The binder covers a mostly helical patch on its target, an EthD domain-containing protein from Actinomycetes, where charged and polar side chains mingle with nonpolar ones. The binder is a nanobody of 115 residues. Structures and outcomes here are all computed, not measured: each effect reflects how a prediction rates the modelled interface.

Target sequence: MVKLVILLKRAPGMSLEEFAAYHRDHHAVLIDSVPETARYIRKSAFSYVADDSAPYDGIVEIWFESDADRVAFFSSESYQNVIRPDEKNFVDPDSVALMVTTERITIGA

Starting nanobody: EVQLVESGGGLVQAGESLRLSCAASGSIADMAAAGWYRQPPGKQREGVAAILKDGKTTYAESVKGRFAISKANAKNTVYLQMNSLRPEDTAVYYCKVHLGGRAYWGQGTQVTVSS

In silico complex, binder last:
Amino acid sequence: MVKLVILLKRAPGMSLEEFAAYHRDHHAVLIDSVPETARYIRKSAFSYVADDSAPYDGIVEIWFESDADRVAFFSSESYQNVIRPDEKNFVDPDSVALMVTTERITIGA
Amino acid sequence: EVQLVESGGGLVQAGESLRLSCAASGSIADMAAAGWYRQPPGKQREGVAAILKDGKTTYAESVKGRFAISKANAKNTVYLQMNSLRPEDTAVYYCKVHLGGRAYWGQGTQVTVSS
């Protein structure tokens, strides 16, 4: 099990409310709709920050069964042609910090 | 809210075609996306095809070139044209529509492809 963590800021000119709404109503729908999601993504979560005092605006967490599945998802036609082009509508591309991790659950396992 | 009813399933021979319909009880003009999913016998449900509000389509690799998703907003209907059917396409097919911040599912229609 591999966990991808992405930290990002909203596109310039958006409010936090607009950012959250765009992700919820548009971007998350695109991700849920493409066939590769059911094939490769085991779990995902998007965290919206509580206020402007946070150093980022959103946290993406995606669980894959293997690193090969992670690579396959992001190299897929659906990601490249549908999901990735939509990111510019609500994400500042210069803000993105991406980490491939392994998760150890310390409480609640 | 919105109810979805799939139709057009049945028993066919390998190499034949079927057209599935997903009729919505209300307008789908403002849907964010619609898609078809299938559950083969004894397997997990898998994505087949999707059509977005702007008309872009995406397909599972196993069905590319054989299946085509489309929509008719005036009829509140999403279609799946299935050509060159194979026994491994045998499944219950489900329609899903994202509308008004919610996802709606149909009850499913059986497609059986004999060799």

Residues are numbered sequentially along each chain, not by an antibody scheme. The nanobody meets the target through its three variable loops, CDR1, CDR2 and CDR3, and through parts of its framework. Each variant makes one mutation in the working design, the best nanobody so far, and is compared with it.

## Variant 1: position 59

Q: What does Y59->N, in CDR2, do to the starting nanobody?

A: Predicted affinity decreases. The tyrosine only grazes the target's P35 and E36, yet with asparagine the binder cannot be placed reliably. Such light contacts do not explain the loss; the ring may help support the nanobody itself.

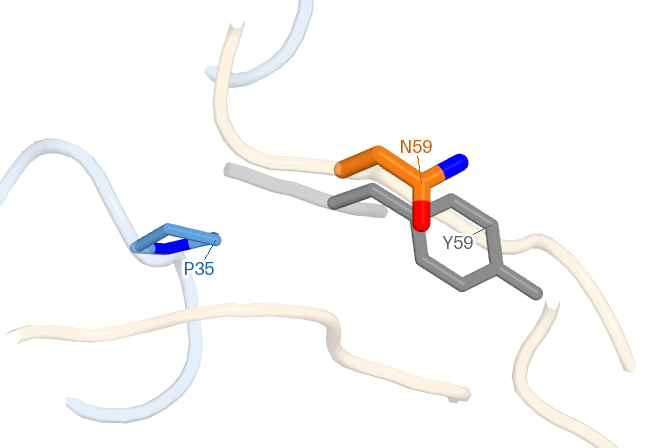
Y59->N near target P35, with the old side chain in gray, the new one in orange and target residues in blue. Only one of the repeated predictions is pictured each time, with dashes for its possible hydrogen bonds; some don't hold up in repeat predictions, and the text doesn't count them.

## Variant 2: position 32

Q: How does A32->N, in CDR1, fare?

A: The calculation disfavors it. Alanine rests against the target's V29, while the asparagine variant has no dependable pose. A polar amide so near the backbone may sit poorly beside that nonpolar valine. The starting nanobody remains the working design.

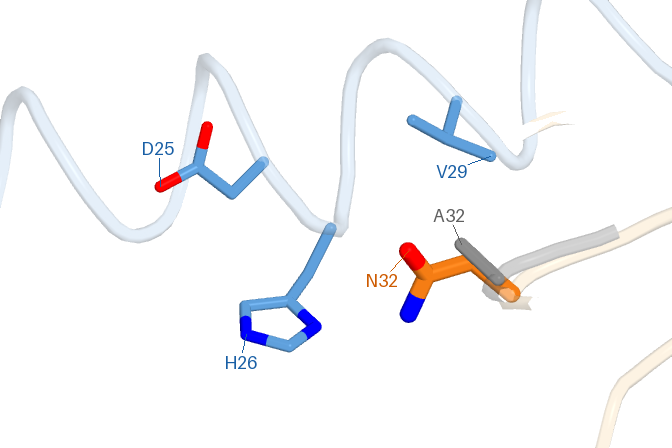
A32->N with target D25, H26 and V29.

## Variant 3: position 32

Q: What about A32->Q, an amide with a longer reach?

A: Predicted affinity increases. Glutamine keeps the contact with target V29 and adds a hydrogen bond to the backbone of target D25. Its extra methylene plausibly lets it lie along the valine while carrying the amide to a partner. Q32 joins the working design.

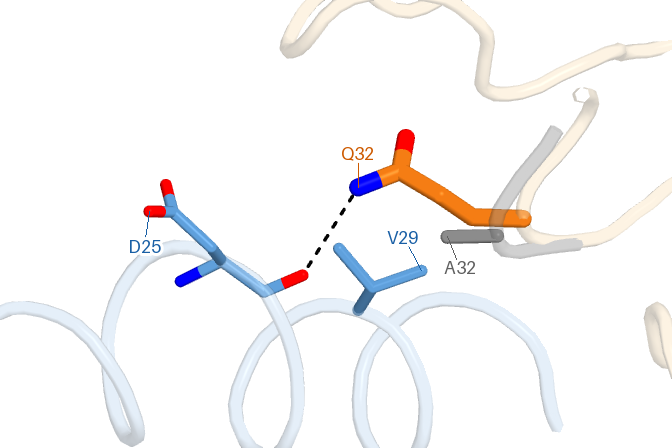
A32->Q with target D25 and V29.

## Variant 4: position 58

Q: What follows from T58->N in CDR2?

A: A large decrease in predicted affinity. In the working design, threonine lies against the target's S78; with asparagine, the prediction settles on no convincing arrangement. Asparagine lacks threonine's methyl group and its branch next to the backbone, and either may matter to the fit.

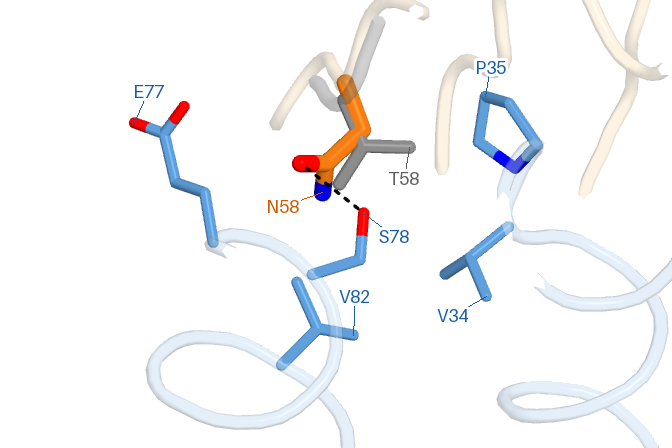
T58->N with target V34, P35, E77, S78 and V82.

## Variant 5: position 52

Q: How does the calculation treat L52->P in CDR2?

A: It strongly disfavors the mutation. Leucine nestles against the target's L30 and V82, a nonpolar pair well suited to it. The proline variant cannot be positioned with confidence. Proline has less reach and constrains the backbone, so it may both give up the contact and distort the loop.

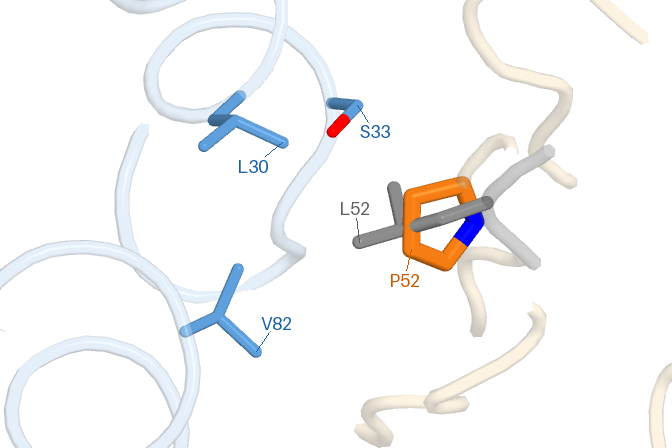
L52->P with target L30, S33 and V82, the variant laid onto the earlier design's pose.

## Variant 6: position 96

Q: What happens with K96->N in CDR3?

A: Predicted affinity decreases sharply. Lysine forms a salt bridge with the target's D32, and the asparagine variant yields no trustworthy model of the complex. Short and uncharged, asparagine cannot replace that pairing, which suggests that the salt bridge helps anchor the binder.

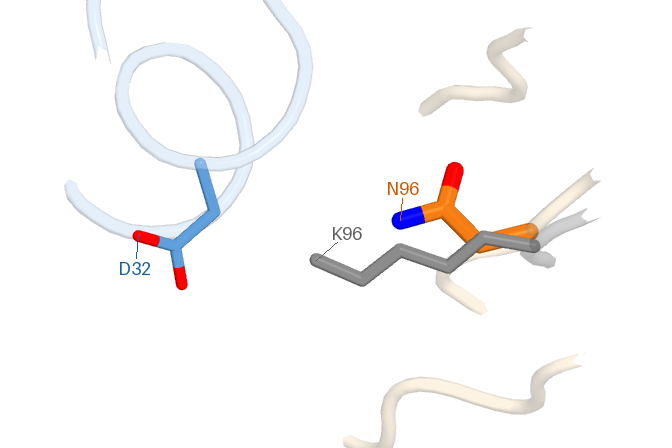
K96->N with target D32.

## Variant 7: position 101

Q: What is the effect of G101->A in CDR3?

A: The calculation favors it. Glycine makes no lasting contact with the target, whereas alanine's methyl group meets target R24. Arginine has a nonpolar stem that can accept such a neighbor, and alanine may also steady the loop. A101 is carried forward alongside Q32.

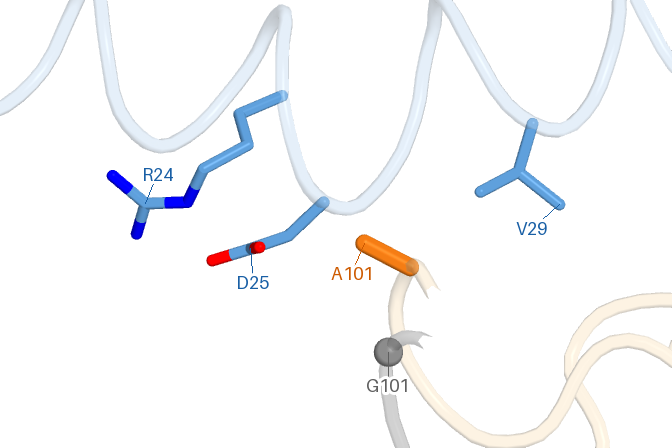
G101->A with target R24, D25 and V29.

## Variant 8: position 96

Q: How does an aromatic ring fare in CDR3, with K96->Y?

A: Predicted affinity decreases greatly. Lysine holds target D32 through both a salt bridge and a hydrogen bond to its backbone. Tyrosine instead leans on target V29 and hydrogen-bonds to target S33, and the binder adopts a different pose. These new contacts apparently cannot make up for the lost charge pair.

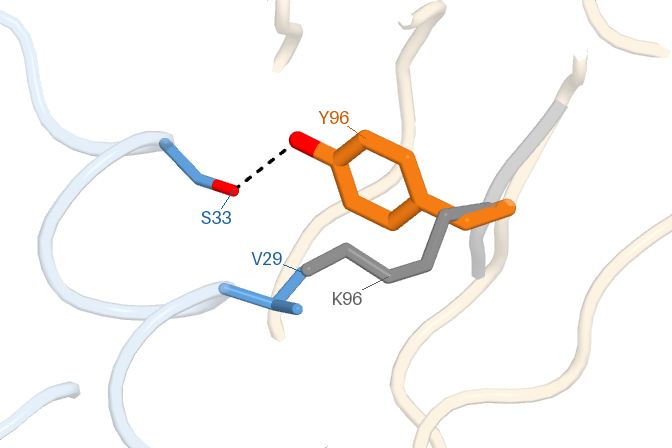
K96->Y with target V29 and S33, the old binder laid onto the new pose.

## Variant 9: position 56

Q: What does K56->L do in CDR2?

A: It is heavily disfavored by the calculation. Lysine donates a hydrogen bond to the backbone of target N81; leucine has no side-chain donor and only brushes target V82. Elsewhere, the binder's A50 gains contact with target S33, but its L52 loses target V82. The hydrogen bond may therefore help keep the whole loop seated.

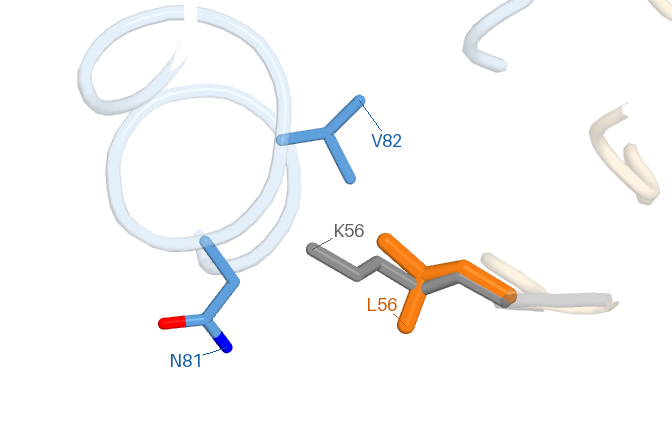
K56->L with target N81 and V82.

## Variant 10: position 50

Q: Where does A50->T, in CDR2, leave the design?

A: Predicted affinity is essentially unchanged. Alanine makes only faint contact with target S33 and P35, while threonine fits against that serine and hydrogen-bonds to its backbone. The added bond brings no clear gain, perhaps because burying a hydroxyl has its own cost. The working design keeps A50.

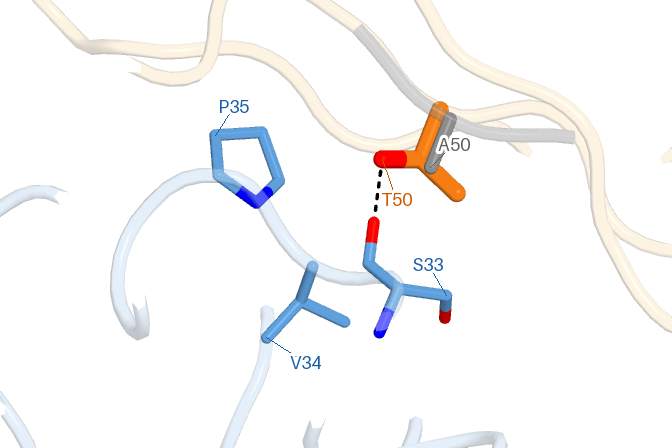
A50->T with target S33, V34 and P35.

## Variant 11: position 101

Q: What comes of placing an acid in CDR3, with A101->E?

A: Predicted affinity decreases. Alanine sits against target R24, which might seem a natural partner for glutamate. In the model, however, the new negative charge ends up close to target D25, and repulsion between the acids is the likely cause. A101 stays.

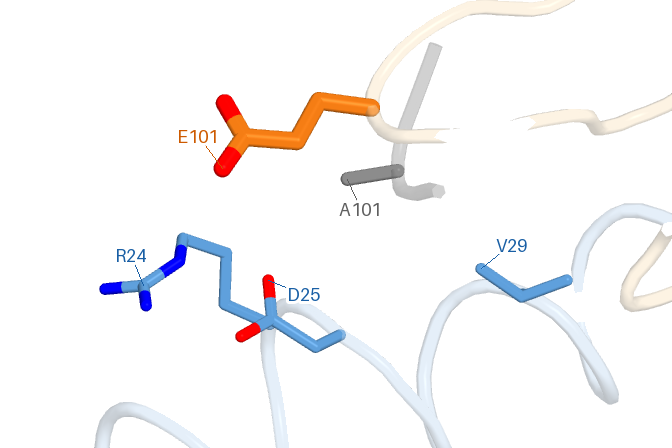
A101->E with target R24, D25 and V29.

## Variant 12: position 32

Q: How does Q32->Y, in CDR1, compare?

A: The calculation disfavors it by a wide margin. Glutamine lies along target V29, but tyrosine trades that contact for one with target H26. The rigid ring may be too bulky to settle where the flexible glutamine does.

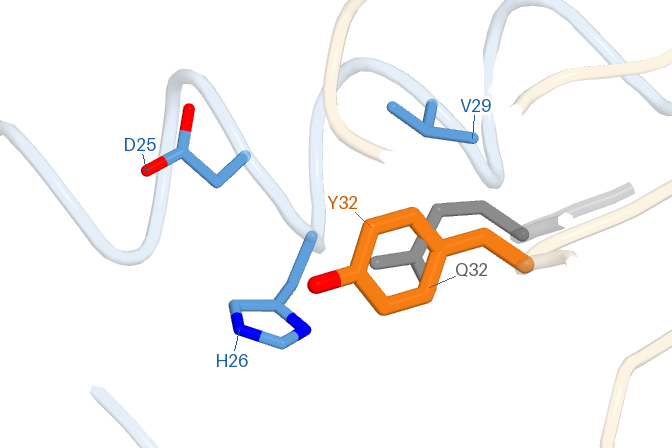
Q32->Y with target D25, H26 and V29.

## Variant 13: position 33

Q: And A33->F, at the next CDR1 position?

A: There is a steep decrease in predicted affinity. Alanine just skims target V29 and S33, and with phenylalanine no credible pose emerges. A light contact need not mean spare room: the ring probably crowds either the target or the binder's own loops.

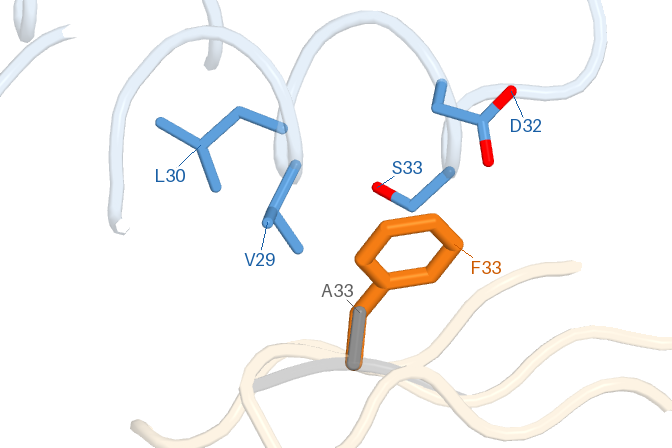
A33->F with target V29, L30, D32 and S33, the variant laid onto the earlier design's pose.

## Variant 14: position 58

Q: What does T58->V do in CDR2?

A: Predicted affinity increases. Threonine touches target S78 in the working design; valine keeps that contact and also fits snugly against target V34 and P35. It preserves the branched shape while replacing a hydroxyl with a methyl. Together with the asparagine result, this points to a site that prefers nonpolar groups. V58 joins Q32 and A101 in the working design.

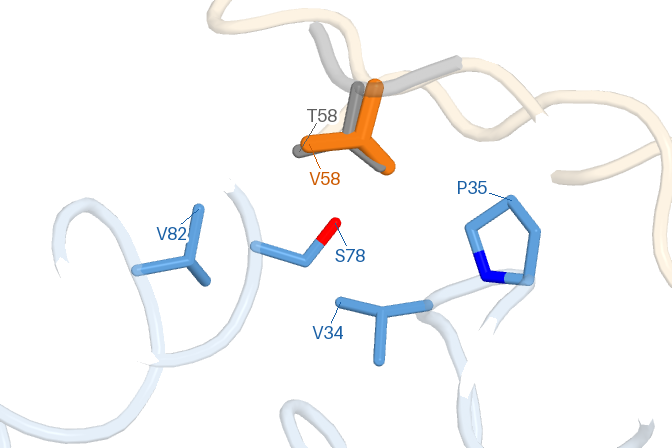
T58->V with target V34, P35, S78 and V82.

## Variant 15: position 52

Q: What is the result of L52->N in CDR2?

A: The mutation is disfavored by the calculation. Leucine's close fit against target L30 and V82 dwindles to a glancing contact, and the binder's K96 loses its hydrogen bond to the backbone of target D32. The shorter, polar side chain seems to cover this hydrophobic spot poorly, loosening the interface farther away.

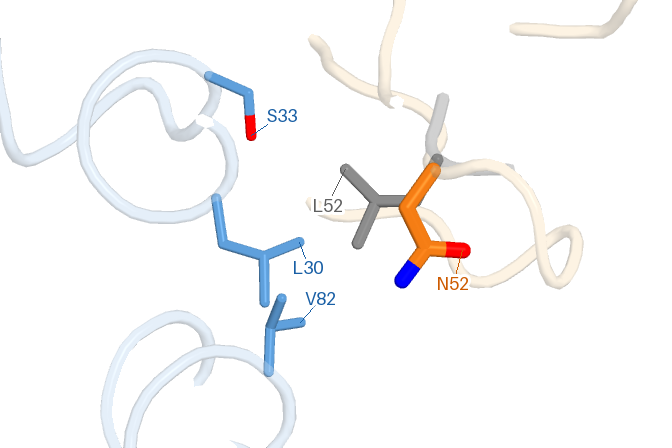
L52->N with target L30, S33 and V82.

## Variant 16: position 96

Q: How does K96->R, in CDR3, turn out?

A: Predicted affinity holds about level. Arginine reproduces both the salt bridge with target D32 and the hydrogen bond to its backbone. Set beside the asparagine and tyrosine results, this suggests that a long, positively charged side chain is what counts. The working design retains K96.

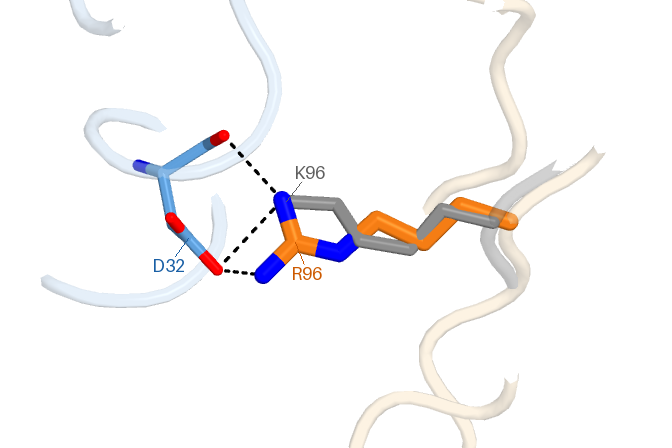
K96->R with target D32.

## Variant 17: position 52

Q: What about L52->K in CDR2?

A: Predicted affinity decreases steeply. Leucine covers target L30 and V82, whereas the lysine variant has no well-defined placement. Although lysine has a nonpolar stem, its charged tip would find little to pair with on these side chains.

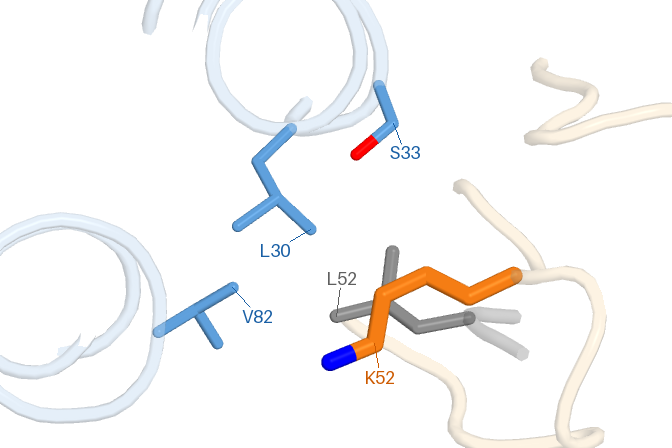
L52->K with target L30, S33 and V82.

## Variant 18: position 32

Q: What does Q32->Y do now that the working design carries V58?

A: The calculation again disfavors it, though less severely. This time tyrosine keeps glutamine's contact with target V29 and also lies against target D25, but the binder's K96 loses its hydrogen bond to the backbone of target D32. Accommodating the ring may nudge the binder away from that anchor. Q32 stays.

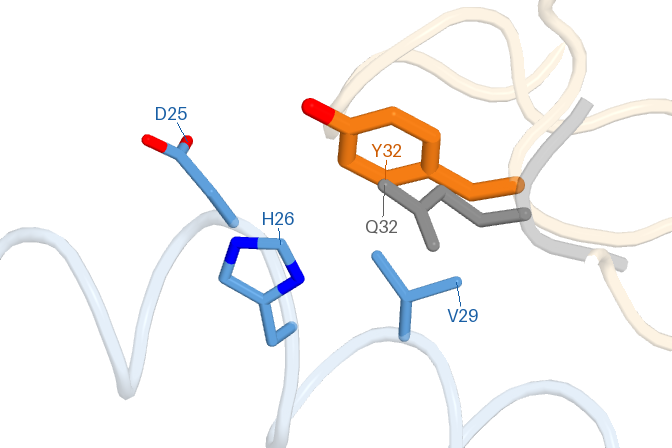
Q32->Y with target D25, H26 and V29.

## The final design

The best design overall carries A32->Q, T58->V and G101->A. The calculation strongly favors it over the starting nanobody, though confidence in its predicted interface is only moderate.

Final nanobody: EVQLVESGGGLVQAGESLRLSCAASGSIADMQAAGWYRQPPGKQREGVAAILKDGKTVYAESVKGRFAISKANAKNTVYLQMNSLRPEDTAVYYCKVHLGARAYWGQGTQVTVSS

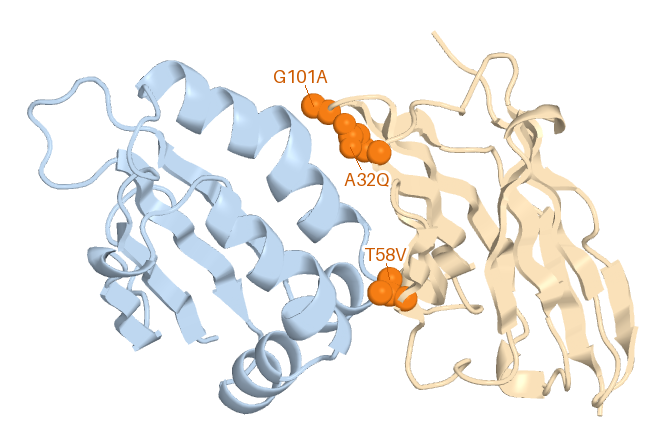
The whole final complex, with the target in pale blue, the binder in pale orange and side chains that differ from the start as orange spheres.

## What this target wants

The predictions favor a long, positively charged side chain at binder position 96, lysine or arginine, facing target D32. The binder's Y37 and H98 also hydrogen-bond to that residue, and its K64 pairs with target E77, though these positions are untested.

In CDR2, the predictions favor leucine at 52 against target L30 and V82, valine at 58 against target V34, P35 and S78, and a hydrogen-bond donor such as lysine at 56 for the backbone of target N81. Glutamine is preferred at binder position 32, beside target V29, although its hydrogen bond to target D25 is not a steady feature of later models. A small alanine suits binder position 101, next to target R24.

On the binder, the predictions argue against aromatic rings at 32 or 33, asparagine at 32, 58 or 59, proline or polar side chains at 52, leucine at 56, an acid at 101 and loss of the charge at 96. They reward modest changes that improve the fit while leaving the existing anchors in place.